Scientist: The target is the ribosome-associated translation inhibitor RaiA from Candidatus Moranbacteria bacterium.
Target sequence: MNIEFYHKNITSLGDATRAYVEEKLEALEKQTDIRDASVDIAQNKDGMFVMHVTVRAASGTEYNAEETQESVNACVDIIQDELRTQIRRDREKTRDLKRRGGRSLKKKMTIDTNARF
Starting binder sequence: MSFEEINALWKPERERYKAAIRAYEAGEISEEEFLEYKRDYKEKKKIFLPALARAQREEARRAQ

A model of the two together, with the target as the first chain:
């Protein structure tokens, strides 16, 4: 998949940190076909890292997660788990719809910030 | 407390939430139970992250 990095209020990631983030996000390809991912990383006024990740599947579905931690690696560890859960739940709903003759459940598969939980 | 001491208390809380995510994926806990873990995690983050930030700034100041 193609991964785009966007930095706010920081100069750059180190090579090891970028590679770690790429590795963790690329593992999501085991769950579904992924077209691309956008990674937004900023430091807030307290010096904590805020990471927001948007993953776009080949189906056109978007999955989003955001996390704030003391390090970028800690952020992506949580985000990976959250995105994997969203992808798996979406795939389960799709299989259920096909088995039931394709009736639509009017639940949008949108990825919101952690503020909804 | 130092940054390292505060972080030593915070890391187990982060790991507990990660374990709850995995338990939910495995069907071991309900969505309601998972959301309770997530809520608890968010509340603790509101305490620990500002404390880590204050400690980091204080230690940086003393290093100058």
């Amino acid at each position: 998949m193609n991964i785009e990095f966007y930095h706010k209020n920081i100069t750059s990631l180190g090579d090891a940190t970028r590679a770690y983030v790429e590795e963790k996000l690329e593992a999501l390809e085991k769950q579904t076909d992924i077209r691309d991912a956008s990674v937004d990383i900023a430091q807030n006024k307290d010096g904590m890292f805020v990471m927001h990740v948007t993953v776009r599947a080949a189906s056109g579905t978007e999955y989003n997660a955001e996390e704030t931690q003391e390090s970028v690696n800690a952020c992506v560890d949580i985000i990976q788990d959250e995105l994997r859960t969203q992808i798996r739940r979406d795939r389960e709903k799709t299989r259920d719809l096909k088995r039931r003759g394709g009736r639509s459940l009017k639940k949008k598969m949108t990825i919101d910030t952690n503020a909804r939980f | 407390m130092s940054f390292e001491e505060i972080n030593a208390l915070w890391k187990p809380e982060r790991e507990r939430y990660k374990a709850a995510i995995r338990a939910y994926e495995a069907g071991e806990i309900s969505e309601e139970e998972f959301l309770e873990y997530k809520r608890d995690y968010k509340e603790k983050k509101k305490i620990f992250l500002p404390a880590l930030a204050r400690a980091q700034r204080e230690e940086a100041r003393r290093a100058q």
Every structure and every outcome discussed here is computed, not measured, so all we say about binding rests on prediction. Step 1 is Y17->F + K38->E on the binder. How does it fare?

Colleague: Predicted binding is much weaker, so the starting design remains the working design. In that design, Y17 on the binder's first helix packs on the target's I78 and hydrogen-bonds to its E82, while K38 on the second helix only grazes E82. With both substitutions, the calculation can't place the binder confidently, so there are no new contacts to interpret. Phenylalanine keeps the ring but lacks the hydroxyl, and glutamate puts a negative charge near E82. Either could plausibly hurt, and the pair doesn't separate them.

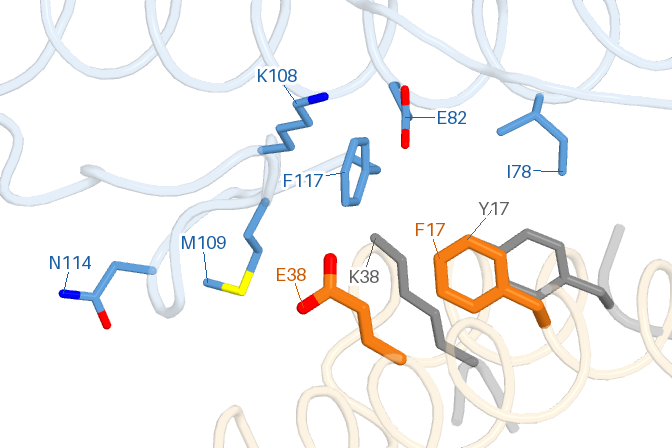
Y17->F + K38->E, with the old side chains in gray, the new ones in orange and target residues, including I78 and E82, in blue. Dashes in these pictures mark polar contacts in a single prediction; only those that persist from model to model count as bonds in the text.

Scientist: Step 2 is I21->M + E31->R, again on the starting design. What changes?

Colleague: This pair is strongly favored by the calculation and becomes the working design, so M21 and R31 are carried forward. On helix 1, I21 packs on the target's D81; M21 packs on both D81 and E82. Methionine's longer, flexible side chain probably explains the wider contact. On helix 2, residue 31 trades a faint touch on R89 for a faint one on T113, so its share is unclear. Elsewhere, the binder's E25 now packs on R84 and its F34 on F117.

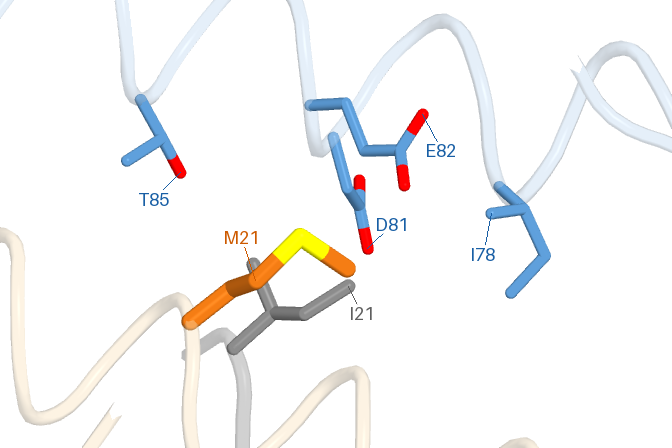
I21->M beside the target's I78, D81, E82 and T85.

Scientist: Step 3, with M21 and R31 in place, is Y17->R + Y41->F. Does it rank better or worse?

Colleague: Far worse, and the working design stands. Y17 still holds I78 and E82 there, and Y41 on helix 2 packs on the target's E67 and hydrogen-bonds to E67 and Q69. The variant has no reliable predicted pose. Arginine's positive charge might seem suited to E82, but it brings no aromatic ring, and F41 has no hydroxyl for hydrogen bonds. The two effects can't be told apart.

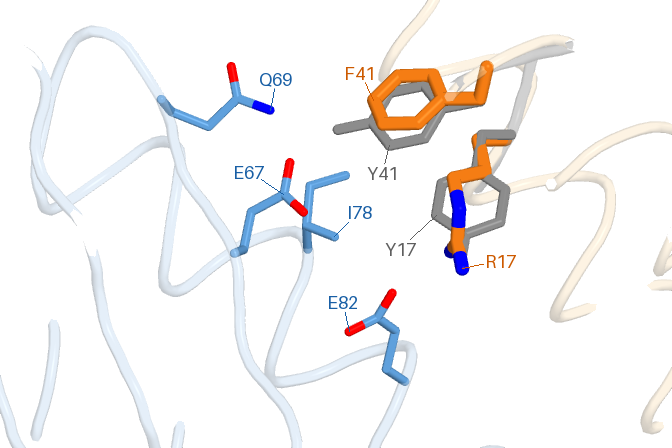
Y17->R + Y41->F, laid onto the earlier design's pose, with the target's E67, Q69, I78 and E82.

Scientist: Step 4 is R14->E + R22->H, both on helix 1. What is the result?

Colleague: Predicted binding is greatly reduced; nothing is carried forward. R14 hydrogen-bonds to the target's Q69 and forms a salt bridge with E70, but E14 just brushes Q69. Reversing the charge beside an acidic residue is a likely cause. R22 touches D81 and R84 lightly, and H22 keeps only a light touch on R84. Also lost are W10's hydrogen bond to Q69, Y17's packing on I78 and F34's packing on F117.

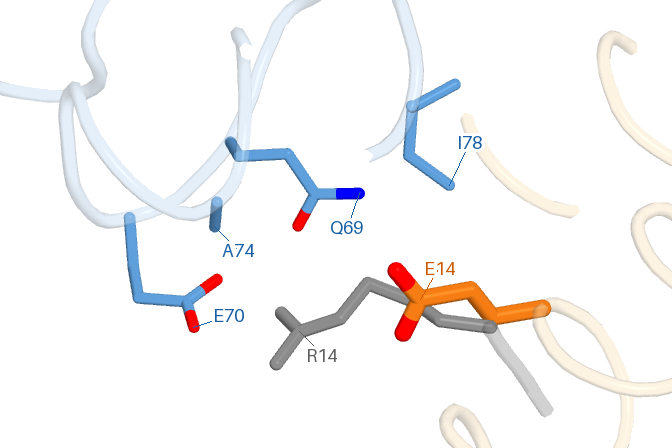
R14->E beside the target's Q69, E70, A74 and I78.

Scientist: Step 5 is F3->I + A53->K, one substitution on each helix. How does that score?

Colleague: It is heavily disfavored, and the working design is unchanged. F3 packs on the target's E70, while I3 finds no lasting contact. A53 packs on D46; K53 instead forms a salt bridge with D33 and hydrogen-bonds to the backbone of E29 and T32. Those are real gains on paper, but the whole pose shifts, and W10, R14 and Y17 lose contacts with Q69, E70 and I78 respectively. A long, charged lysine probably can't sit where the small alanine does, though F3->I may contribute.

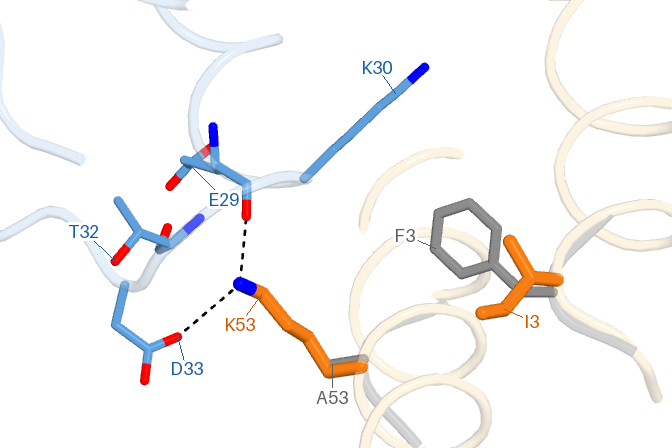
A53->K + F3->I, with the old binder laid onto the new pose, near the target's E29, K30, T32 and D33.

Scientist: Step 6 is K18->N + L52->M. Is the score superior or inferior?

Colleague: Inferior by a wide margin, so both residues stay as they were. K18 on helix 1 packs on the target's I78 and D81, and L52 on helix 2 lightly touches M48 and E70. The calculation settles on no trustworthy pose for the variant. Asparagine is shorter than lysine and uncharged, which could cost contact near D81, but the failure can't be assigned to either substitution.

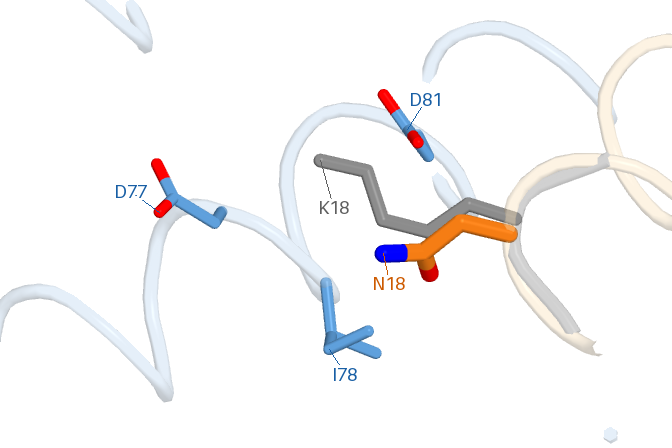
K18->N, laid onto the earlier design's pose, with the target's D77, I78 and D81.

Scientist: Step 7 is M21->A + L52->Y. What happens there?

Colleague: The variant ranks far worse, and M21 and L52 remain. M21's packing on D81 and E82 shrinks to a slight touch on D81 and T85, as expected for a side chain as small as alanine. Y52, by contrast, packs on the target's M48 and E70 more firmly than leucine did. R22 also gains a salt bridge with D81, and R31 packs on R89. Against that, F3 loses E70, and E25 loses its hydrogen bond to T85 and its packing on R88. More contact in one place doesn't rescue the score.

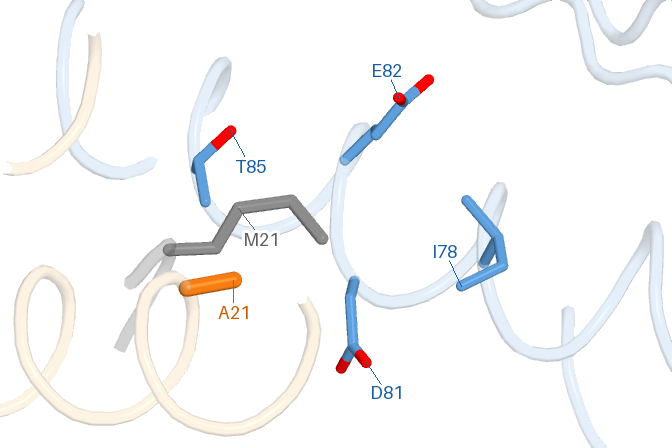
M21->A beside the target's I78, D81, E82 and T85.

Scientist: Step 8 is N7->S + Q56->R. Where does it land?

Colleague: Predicted binding is plainly improved, and S7 and R56 join the working design. On helix 1, N7 hydrogen-bonds to the target's E70, whereas S7 scarcely meets it. On helix 2, Q56 only skims D46, G47 and M48, while R56 hydrogen-bonds to the backbone of G47 and E70. L52 now packs on E70 as well. Arginine's length and hydrogen-bonding capacity likely help, though the substitutions were not tried separately.

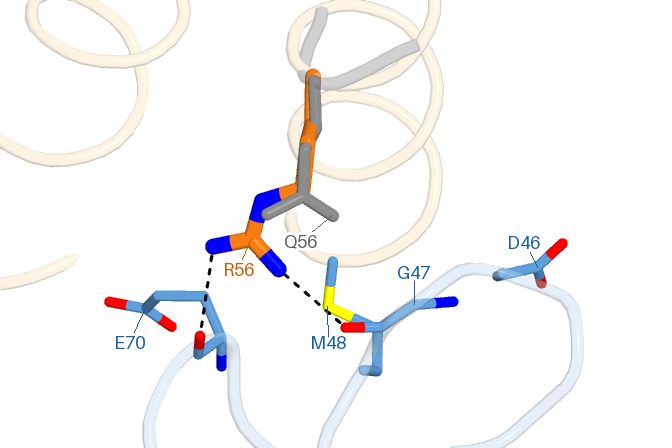
Q56->R beside the target's D46, G47, M48 and E70.

Scientist: Step 9 builds on that design, S7 and R56 included: Y17->K + A53->N. What does the prediction say?

Colleague: Predicted binding is far weaker, and the pair is dropped. Y17 packs on I78 and hydrogen-bonds to E82, and A53 packs on D46, but the variant yields no dependable pose. Like arginine in step 3, lysine offers positive charge without an aromatic ring. N53 is also bulkier and more polar than alanine, so the blame remains shared.

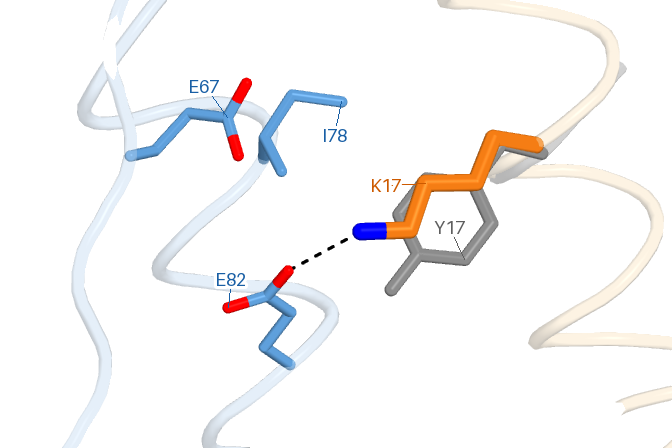
Y17->K beside the target's E67, I78 and E82.

Scientist: Step 10 is E25->S + Y41->V. Is it favored?

Colleague: No, it is disfavored, clearly though not drastically, and the working design holds. E25 on helix 1 forms salt bridges with the target's R84 and R88, hydrogen-bonds to T85 and packs on all three. S25 only packs on T85, being short and uncharged. Y41's hydrogen bonds to E67 and Q69 vanish with valine. The pose shifts, R14 loses its hydrogen bond to Q69, and K45 gains one to the backbone of T68.

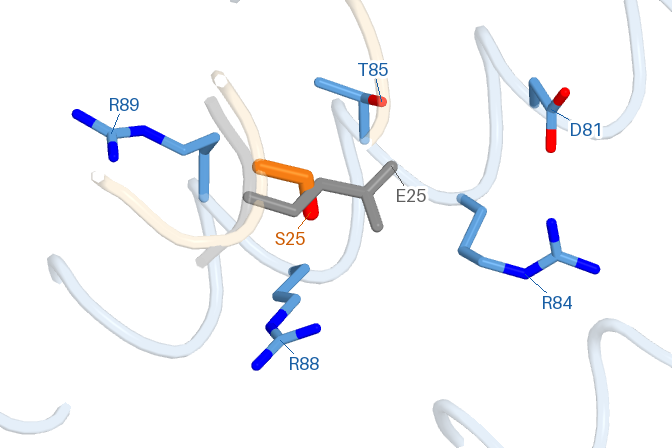
E25->S beside the target's D81, R84, T85, R88 and R89.

Scientist: Step 11 is R14->V + R31->I. Better or worse?

Colleague: It ranks worse, so both arginines stay. V14 still packs on the target's I78, but the hydrogen bond to Q69 and the salt bridge with E70 are gone, as a nonpolar side chain would suggest. R31 has no stable target contact in the working design, and I31 only glances off R89. E25 and L52 also lose some contacts, with R84 and T85 and with E70.

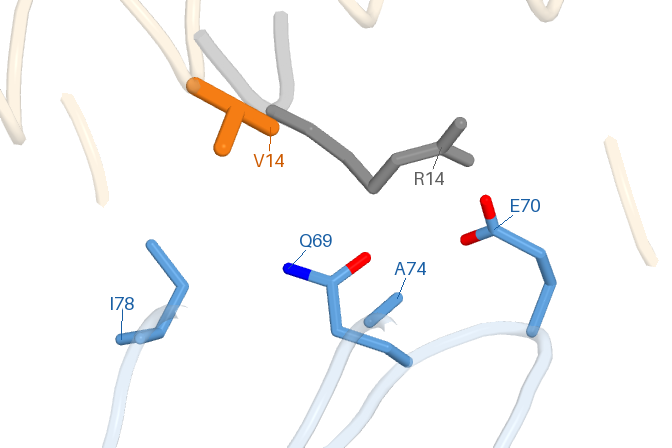
R14->V beside the target's Q69, E70, A74 and I78.

Scientist: Step 12 is Y17->N + M21->N, two asparagines on helix 1. What is the outcome?

Colleague: Predicted binding drops sharply, and neither asparagine is kept. Y17 serves I78 and E82, and M21 packs on D81 and E82. No confident placement emerges for the variant. Asparagine is smaller than either residue it replaces, so lost packing is a reasonable inference, but not one the contacts can confirm.

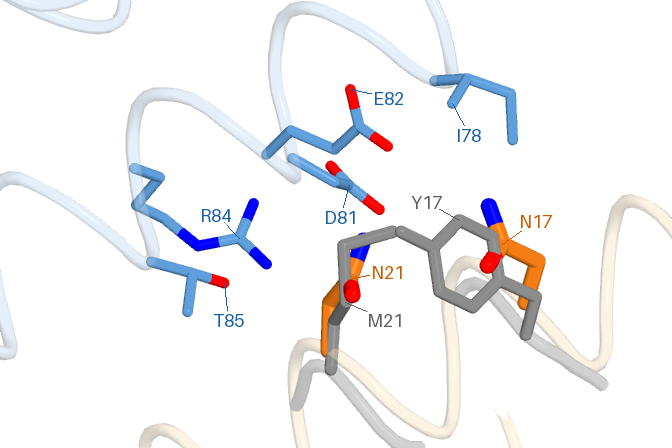
M21->N + Y17->N, laid onto the earlier design's pose, with target residues including I78, D81 and E82.

Scientist: Step 13 is R14->N + L49->T. How does this pair compare?

Colleague: By the score it is inferior, and the working design carries on. N14 keeps the hydrogen bond to Q69 and the packing on I78 but, being uncharged, loses the salt bridge with E70. On helix 2, L49 packs on the target's T68, while the smaller T49 just touches M48 and T68. K45 gains packing on E67, and A53 gains packing on M48; L52 swaps E70 for M48. These gains don't offset the predicted loss.

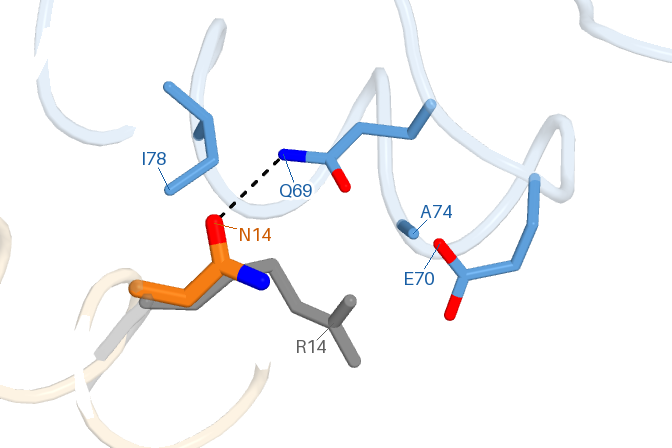
R14->N beside the target's Q69, E70, A74 and I78.

Scientist: Step 14 is R14->L + M21->Q. Does it hold up?

Colleague: Predicted binding is severely reduced, so R14 and M21 remain. The variant gets no pose worth reading. Leucine can't replace R14's salt bridge with E70, and glutamine is more polar than the methionine that packs on D81 and E82. Which matters more is unknown.

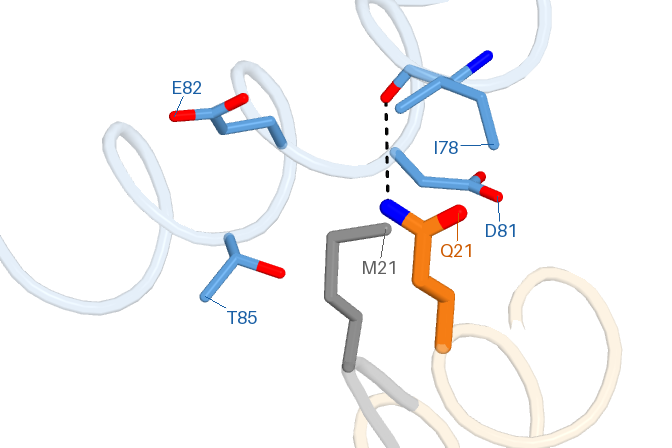
M21->Q beside the target's I78, D81, E82 and T85.

Scientist: Step 15 is R14->H + F34->L. What does the calculation favor?

Colleague: It favors the working design; this variant ranks worse. H14 still packs on I78 but loses Q69 and E70, perhaps because histidine is shorter and less reliably charged than arginine. F34 on helix 2 has no steady target contact, and L34 merely touches T85. A new salt bridge between K38 and the target's E82 doesn't compensate, while E25 loses its hydrogen bond to the backbone of T85, and L52 its packing on E70.

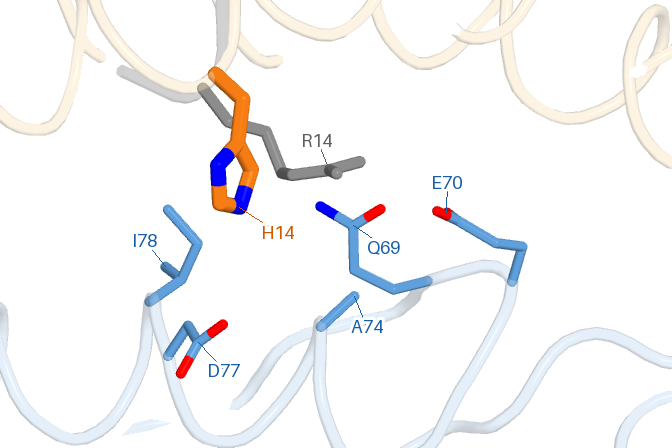
R14->H beside the target's Q69, E70, A74, D77 and I78.

Scientist: Step 16 is M21->V + F34->H. And this one?

Colleague: Predicted binding is much weaker, and the pair is rejected. V21 packs on D81 but no longer on E82, consistent with its shorter side chain. Residue 34 lacks a steady contact before and after. W10 gains a hydrogen bond to E70 and R14 packs on A74, yet E25 loses its hydrogen bonds to T85 and to its backbone. The contacts don't fully explain so large a drop.

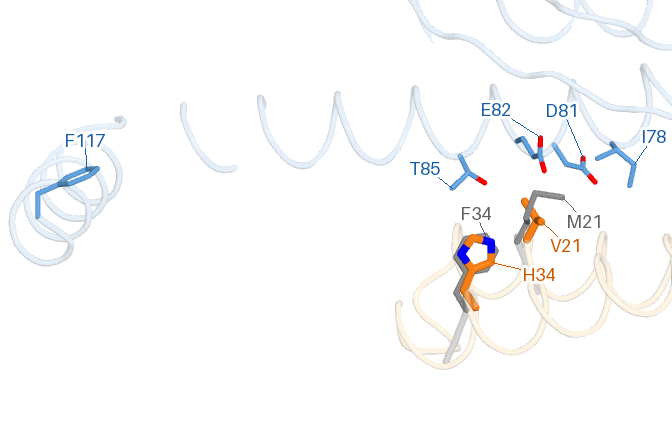
M21->V + F34->H near target residues including D81, E82 and F117.

Scientist: Which design is the overall best, then?

Colleague: The one from step 8, carrying N7->S, I21->M, E31->R and Q56->R. It ranks far better than the start.
Final binder sequence: MSFEEISALWKPERERYKAAMRAYEAGEISREEFLEYKRDYKEKKKIFLPALARARREEARRAQ

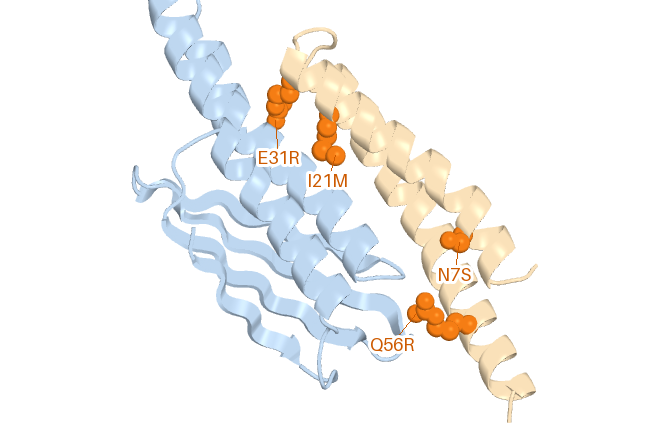
The whole final complex, with the target in pale blue, the binder in pale orange and the side chains that differ from the start as orange spheres.

Scientist: What does this target want from a binder?

Colleague: The predictions favor helix 1 lying along the target's helix from I78 to R89, with helix 2 covering the strand and loop residues from D46 to Q69. At 17, they favor tyrosine, an aromatic ring with a hydroxyl for I78 and E82; F, R, K and N all fail, each alongside another substitution. At 14, they favor arginine for Q69 and E70; E, V, N, L and H all rank worse, also in pairs. At 21, a long, flexible, nonpolar methionine looks best, while A, N, Q and V do poorly in their pairs.

E25 suits the basic patch of R84 and R88, and Y41 suits E67 and Q69, though E25->S and Y41->V were tested together. On helix 2, arginine at 56 looks useful for reaching backbone, a small alanine seems to suit 53, and leucine is the safer choice at 49 and 52. Avoid placing negative charge at 14, trimming the side chains that meet I78, D81 and E82, or counting a new contact as a gain when others slip away. Since every step changed two residues, each lesson about a single position remains tentative.